The target is a DUF7344 domain-containing protein from Halobacteria.

Target sequence: MTSRSPPERDPIEFVRAAFDWLDEDDAPDASAETLDDAFALLADQRRRLLLSVLHTYGEELTLPDAAEEVAIRETGHNVADIPAEQVQKVYLSLYHDHLPRLVDAGLLEYDQERDLVTPNGLS

Starting minibinder sequence: SINFTDEEINFLETFKTILMLLFRRIKKKGLSEEEKKKAARKALSKLLKVFIRRAKEKGIDVEKLAELVKNVIESELKELFSQ

All structures and effects of substitutions described here are computational predictions, not measurements.

## Variant 1: position 62

With V to K at position 62, predicted affinity for the target stays level with that of the starting design, which remains the template. The valine, on binder helix 3, only grazes target V15, whereas the longer, positive lysine forms a salt bridge with target D23. Elsewhere, binder E13 and K46 lose their salt bridges, which may offset the gain.

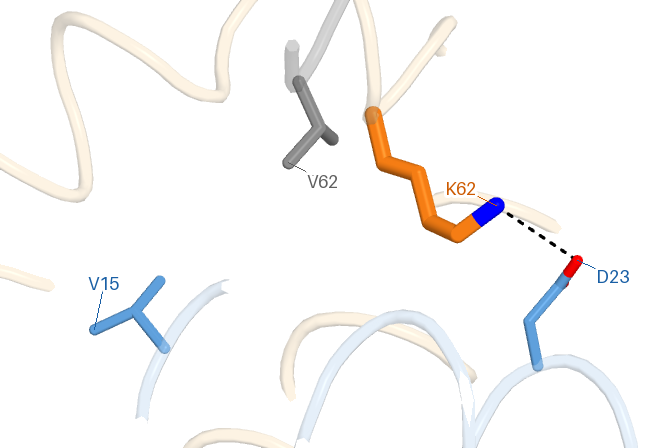
V to K at position 62, with the old side chain in gray, the new one in orange, and target V15 and D23 in blue. These views use one predicted model apiece and draw its polar contacts as dashes; only those that persist from model to model count as bonds in the text.

## Variant 2: position 47

Taken on its own, L to A at position 47 appears neutral for predicted binding, and the template keeps leucine. This helix 2 residue rests against target L35 and F39, which alanine hardly reaches. Although that hydrophobic contact looks useful, its full bulk seems dispensable.

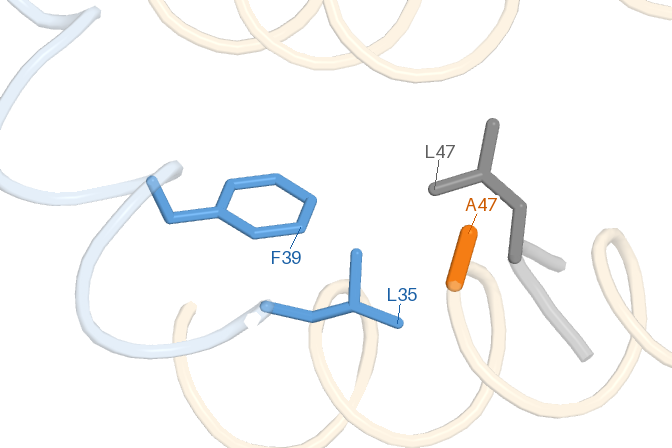
L to A at position 47, with target L35 and F39.

## Variant 3: position 73

Applied to this binder, I to T at position 73 is predicted to be neutral and is not kept. The smaller, more polar threonine still meets target F14 from helix 3, which may be enough. Binder E13 loses its salt bridge and binder K70 leaves target P11, with no evident net cost.

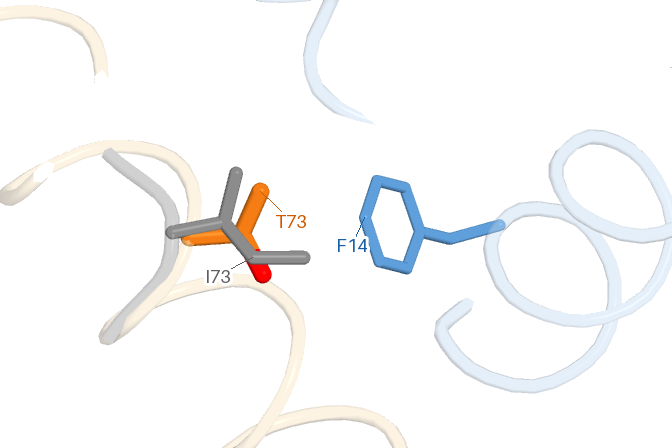
I to T at position 73, with target F14.

## Variant 4: position 13

For modelled binding, E to D at position 13 is inconsequential, so glutamate stays. On helix 1, it both lies against target R48 and forms a salt bridge with it. Aspartate, one carbon shorter, keeps only the packing, and binder R24 also loses its hydrogen bond to target H55. Neither polar link seems essential.

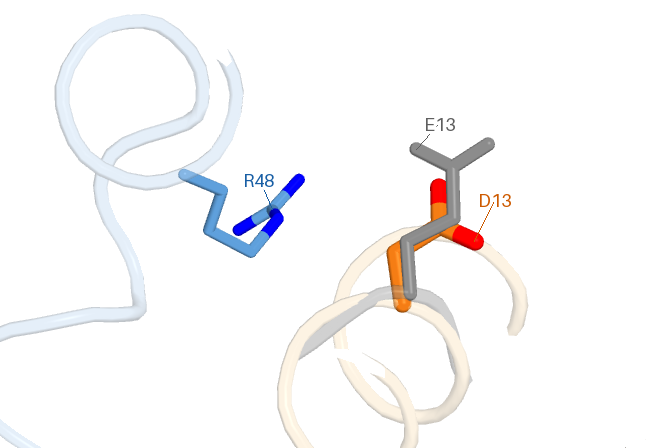
E to D at position 13, with target R48.

## Variant 5: position 50

The variant with V to L at position 50 is expected to bind far more weakly than the template and is discarded. From helix 2, both side chains touch target L35, D36 and F39, so the contacts alone do not explain the drop. The site may fit valine too snugly to accept a larger, differently branched residue.

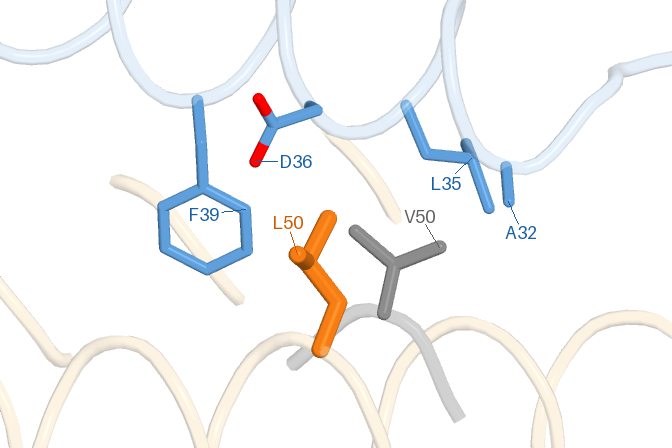
V to L at position 50, with target A32, L35, D36 and F39.

## Variant 6: position 46

With K to P at position 46, predicted affinity rises, and this variant becomes the template. Helix 2 trades lysine's salt bridge to target D29 for a nonpolar contact between the proline ring and target L35. Binder L22, I52 and A66 each lose some packing. Proline usually disturbs a helix, so the new contact or a changed backbone shape may compensate, but the cause is uncertain.

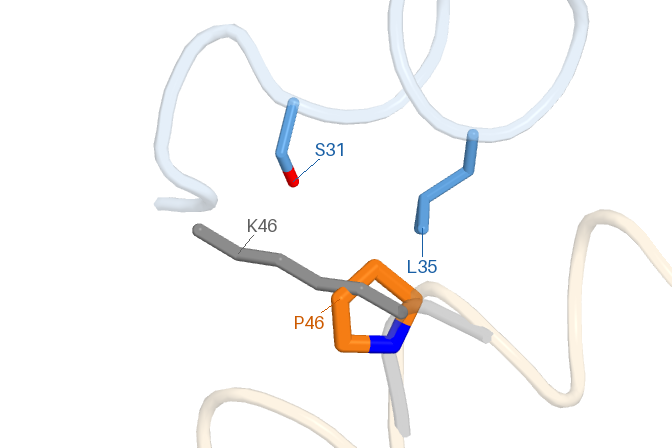
K to P at position 46, with target S31 and L35 and the old binder overlaid on the new pose.

## Variant 7: position 54

By itself, R to P at position 54 appears to disfavor predicted binding severely, and arginine is retained. From helix 2, it forms a salt bridge with target D36 and leans on target F39. The proline variant cannot be placed reliably on the target. Losing those contacts, distorting the helix, or both could be responsible.

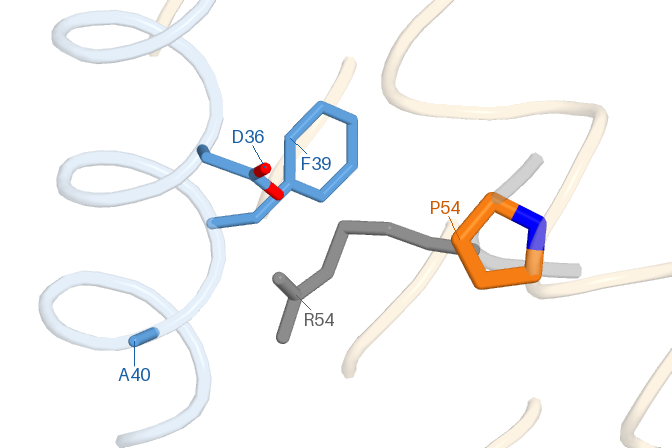
R to P at position 54, with target D36, F39 and A40 and the variant overlaid on the template's pose.

## Variant 8: position 10

For computed binding, N to Y at position 10 is harmful and is not adopted. The helix 1 asparagine makes hydrogen bonds to target R48 and the backbone of target A43. Tyrosine only brushes target Q45 and R48, and the binder shifts. Packing gained elsewhere apparently cannot replace the bonds of a small, well-placed amide.

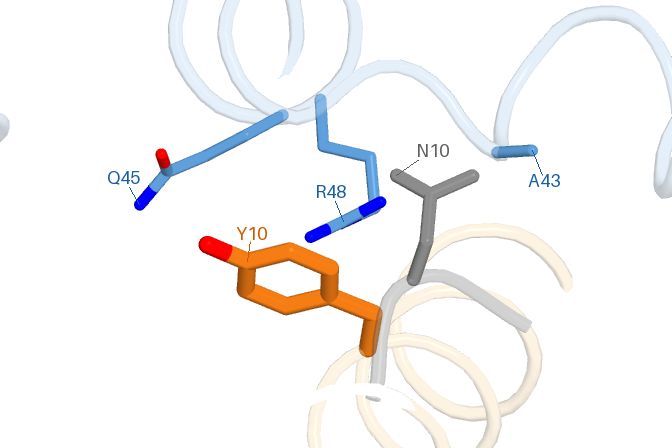
N to Y at position 10, with target A43, Q45 and R48.

## Variant 9: position 41

In this binder, R to Y at position 41 is predicted to be neutral, leaving the template unchanged. Neither side chain holds a consistent target contact from this helix 2 site. The binder moves, and its I52, A66 and K70 pick up packing without a net benefit.

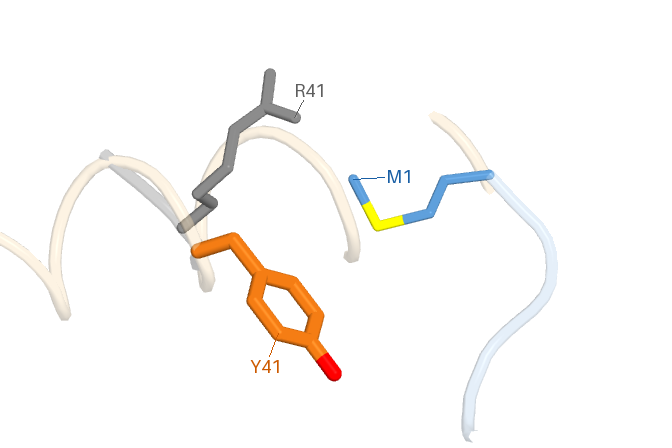
R to Y at position 41, with target M1 and the old binder overlaid on the new pose.

## Variant 10: position 24

The variant with R to Y at position 24 is expected to bind more strongly than the template and replaces it, carrying P46 along. On helix 1, arginine donates a hydrogen bond to the backbone of target H55. Tyrosine instead lies against target H55, N120 and G121, so its broad ring may help by spanning a helix and a loop. The binder also resettles, bringing its T17 onto target L42 and its M20 onto target L51 and S52.

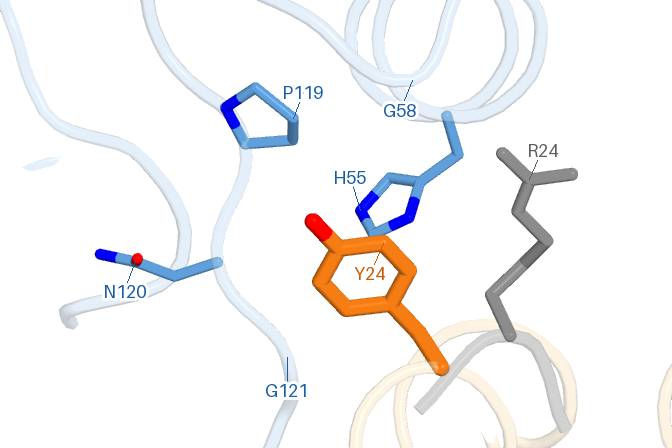
R to Y at position 24, with target H55, G58, P119, N120 and G121.

## Variant 11: position 52

With I to V at position 52, predicted affinity stays level, and the template keeps isoleucine. Both branched side chains reach target I12 from helix 2, so the extra carbon seems to add little.

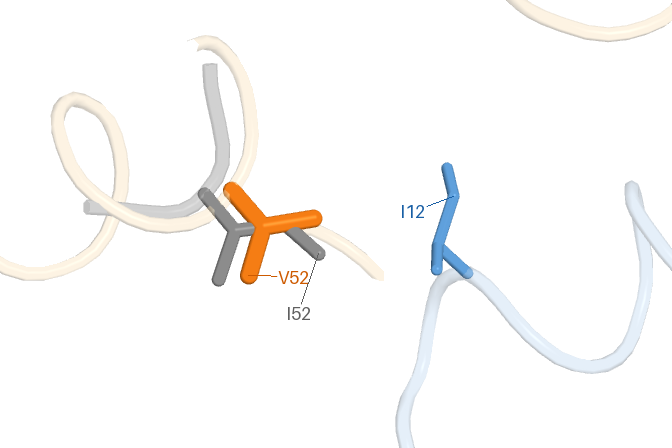
I to V at position 52, with target I12.

## Variant 12: position 63

Taken alone, E to Y at position 63 appears neutral for modelled binding and is not carried forward. The helix 3 glutamate touches target P11, while tyrosine finds no lasting partner, and binder T17 loses contact with target L42. An aromatic ring presumably offers little without a surface to settle on.

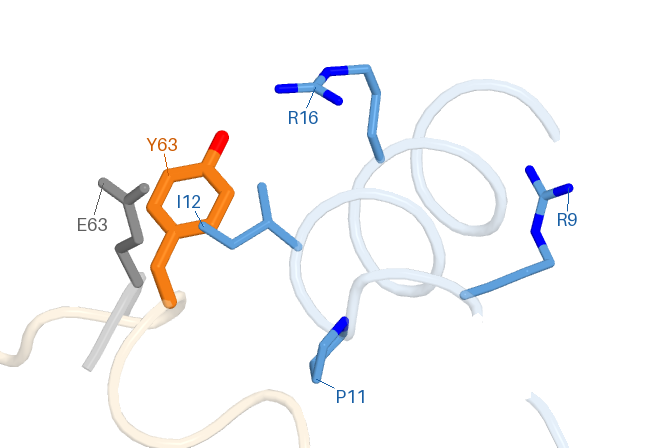
E to Y at position 63, with target R9, P11, I12 and R16.

## Variant 13: position 24

Applied to the template, Y to Q at position 24 is predicted to be detrimental to binding, so tyrosine stays. Glutamine gives up target N120 and G121 and scarcely reaches target H55. The packing that binder T17 and M20 gained with tyrosine also disappears. Despite new contacts from helix 2, a flexible amide seems a poor substitute for the ring.

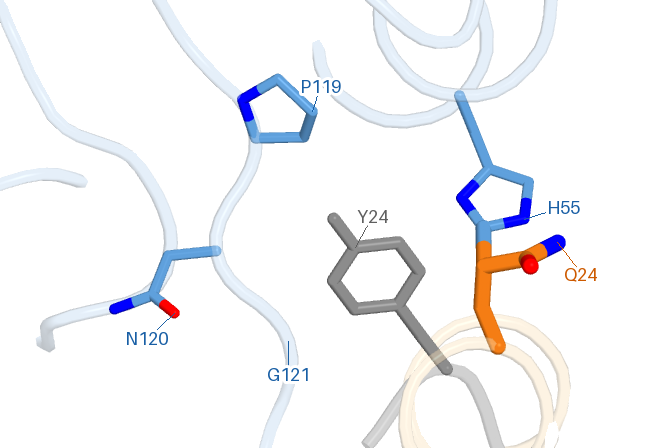
Y to Q at position 24, with target H55, P119, N120 and G121.

## Variant 14: position 24

For predicted binding, Y to M at position 24 is harmful and is set aside. Methionine touches target H55 and P119 but misses N120 and G121. The binder shifts, and its L21, R41 and I52 lose contacts. With arginine and glutamine also faring worse than tyrosine, the site seems to favor a broad ring over a flexible chain, even a hydrophobic one.

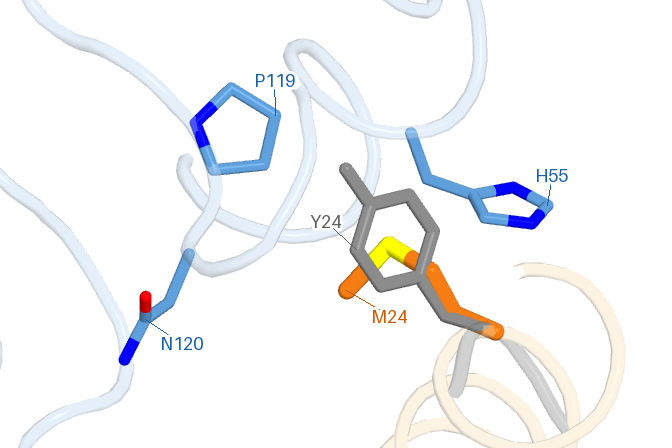
Y to M at position 24, with target H55, P119 and N120 and the old binder overlaid on the new pose.

## Variant 15: position 70

The variant with K to M at position 70 is expected to bind on par with the template and is not kept. From helix 3, lysine contacts target A18 and F19, whereas methionine meets target P6, P11 and F14. Other contacts come and go, suggesting an exchange of comparable arrangements.

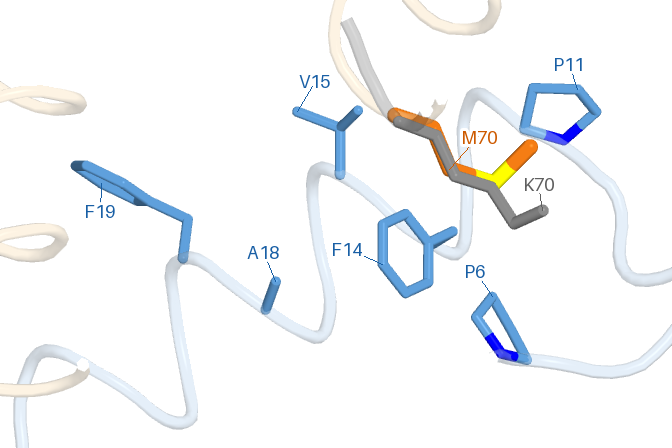
K to M at position 70, with target P6, P11, F14, V15, A18 and F19.

## Variant 16: position 41

With R to F at position 41, predicted affinity holds level, so arginine remains. In the current template, binder R41 rests on target W21, L22 and E24, with a hydrogen bond to the W21 backbone and a salt bridge to E24. Phenylalanine keeps only the packing against W21 and L22. The polar links may matter little, or gains such as a hydrogen bond from binder K42 to the backbone of target A27 may balance the losses.

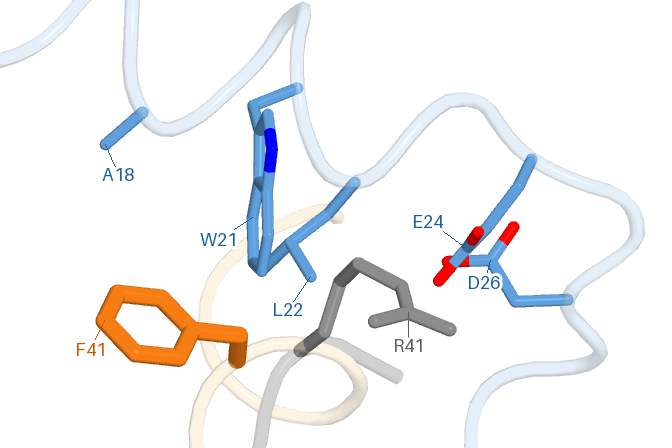
R to F at position 41, with target A18, W21, L22, E24 and D26.

## The final design and what the predictions favor

The best design combines K to P at position 46 with R to Y at position 24. It is predicted to bind far better than the starting design, and its interface is modelled with confidence.

Final sequence: SINFTDEEINFLETFKTILMLLFYRIKKKGLSEEEKKKAARKALSPLLKVFIRRAKEKGIDVEKLAELVKNVIESELKELFSQ

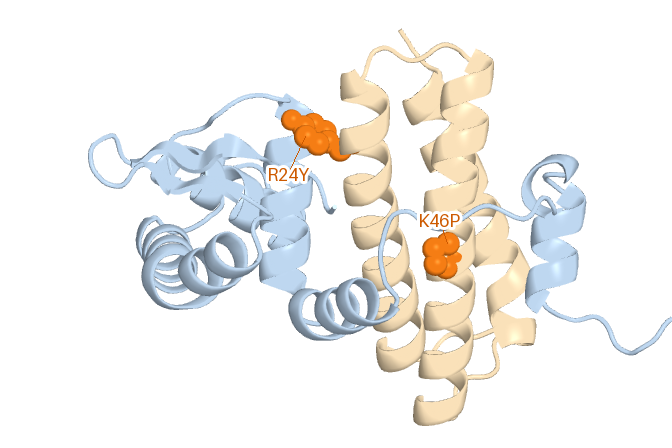
The whole final complex, with the target in pale blue, the binder in pale orange, and the substituted side chains P46 and Y24 as orange spheres.

The predictions favor a binder that covers the hydrophobic patch around target L35 and F39 with closely fitting side chains. On binder helix 2, that means valine over leucine at position 50 and proline over lysine at 46. Arginine suits position 54, where it reaches both target D36 and F39, though only proline is tried in its place. Binder F11, T14, F15, I18 and F51 also surround target F39, but their roles are untested.

On binder helix 1, the predictions favor a small hydrogen-bonding residue, asparagine, at position 10, facing target A43 and R48. At position 24 they favor tyrosine, lying across target H55, N120 and G121.

Binder positions 13, 41, 47, 52, 62, 63, 70 and 73 tolerate the substitutions tried, and gaining or losing a salt bridge is by itself a poor guide to predicted affinity. The changes to avoid, by these predictions, are a bulky ring at position 10, a flexible chain at 24, extra bulk at 50 and proline at 54.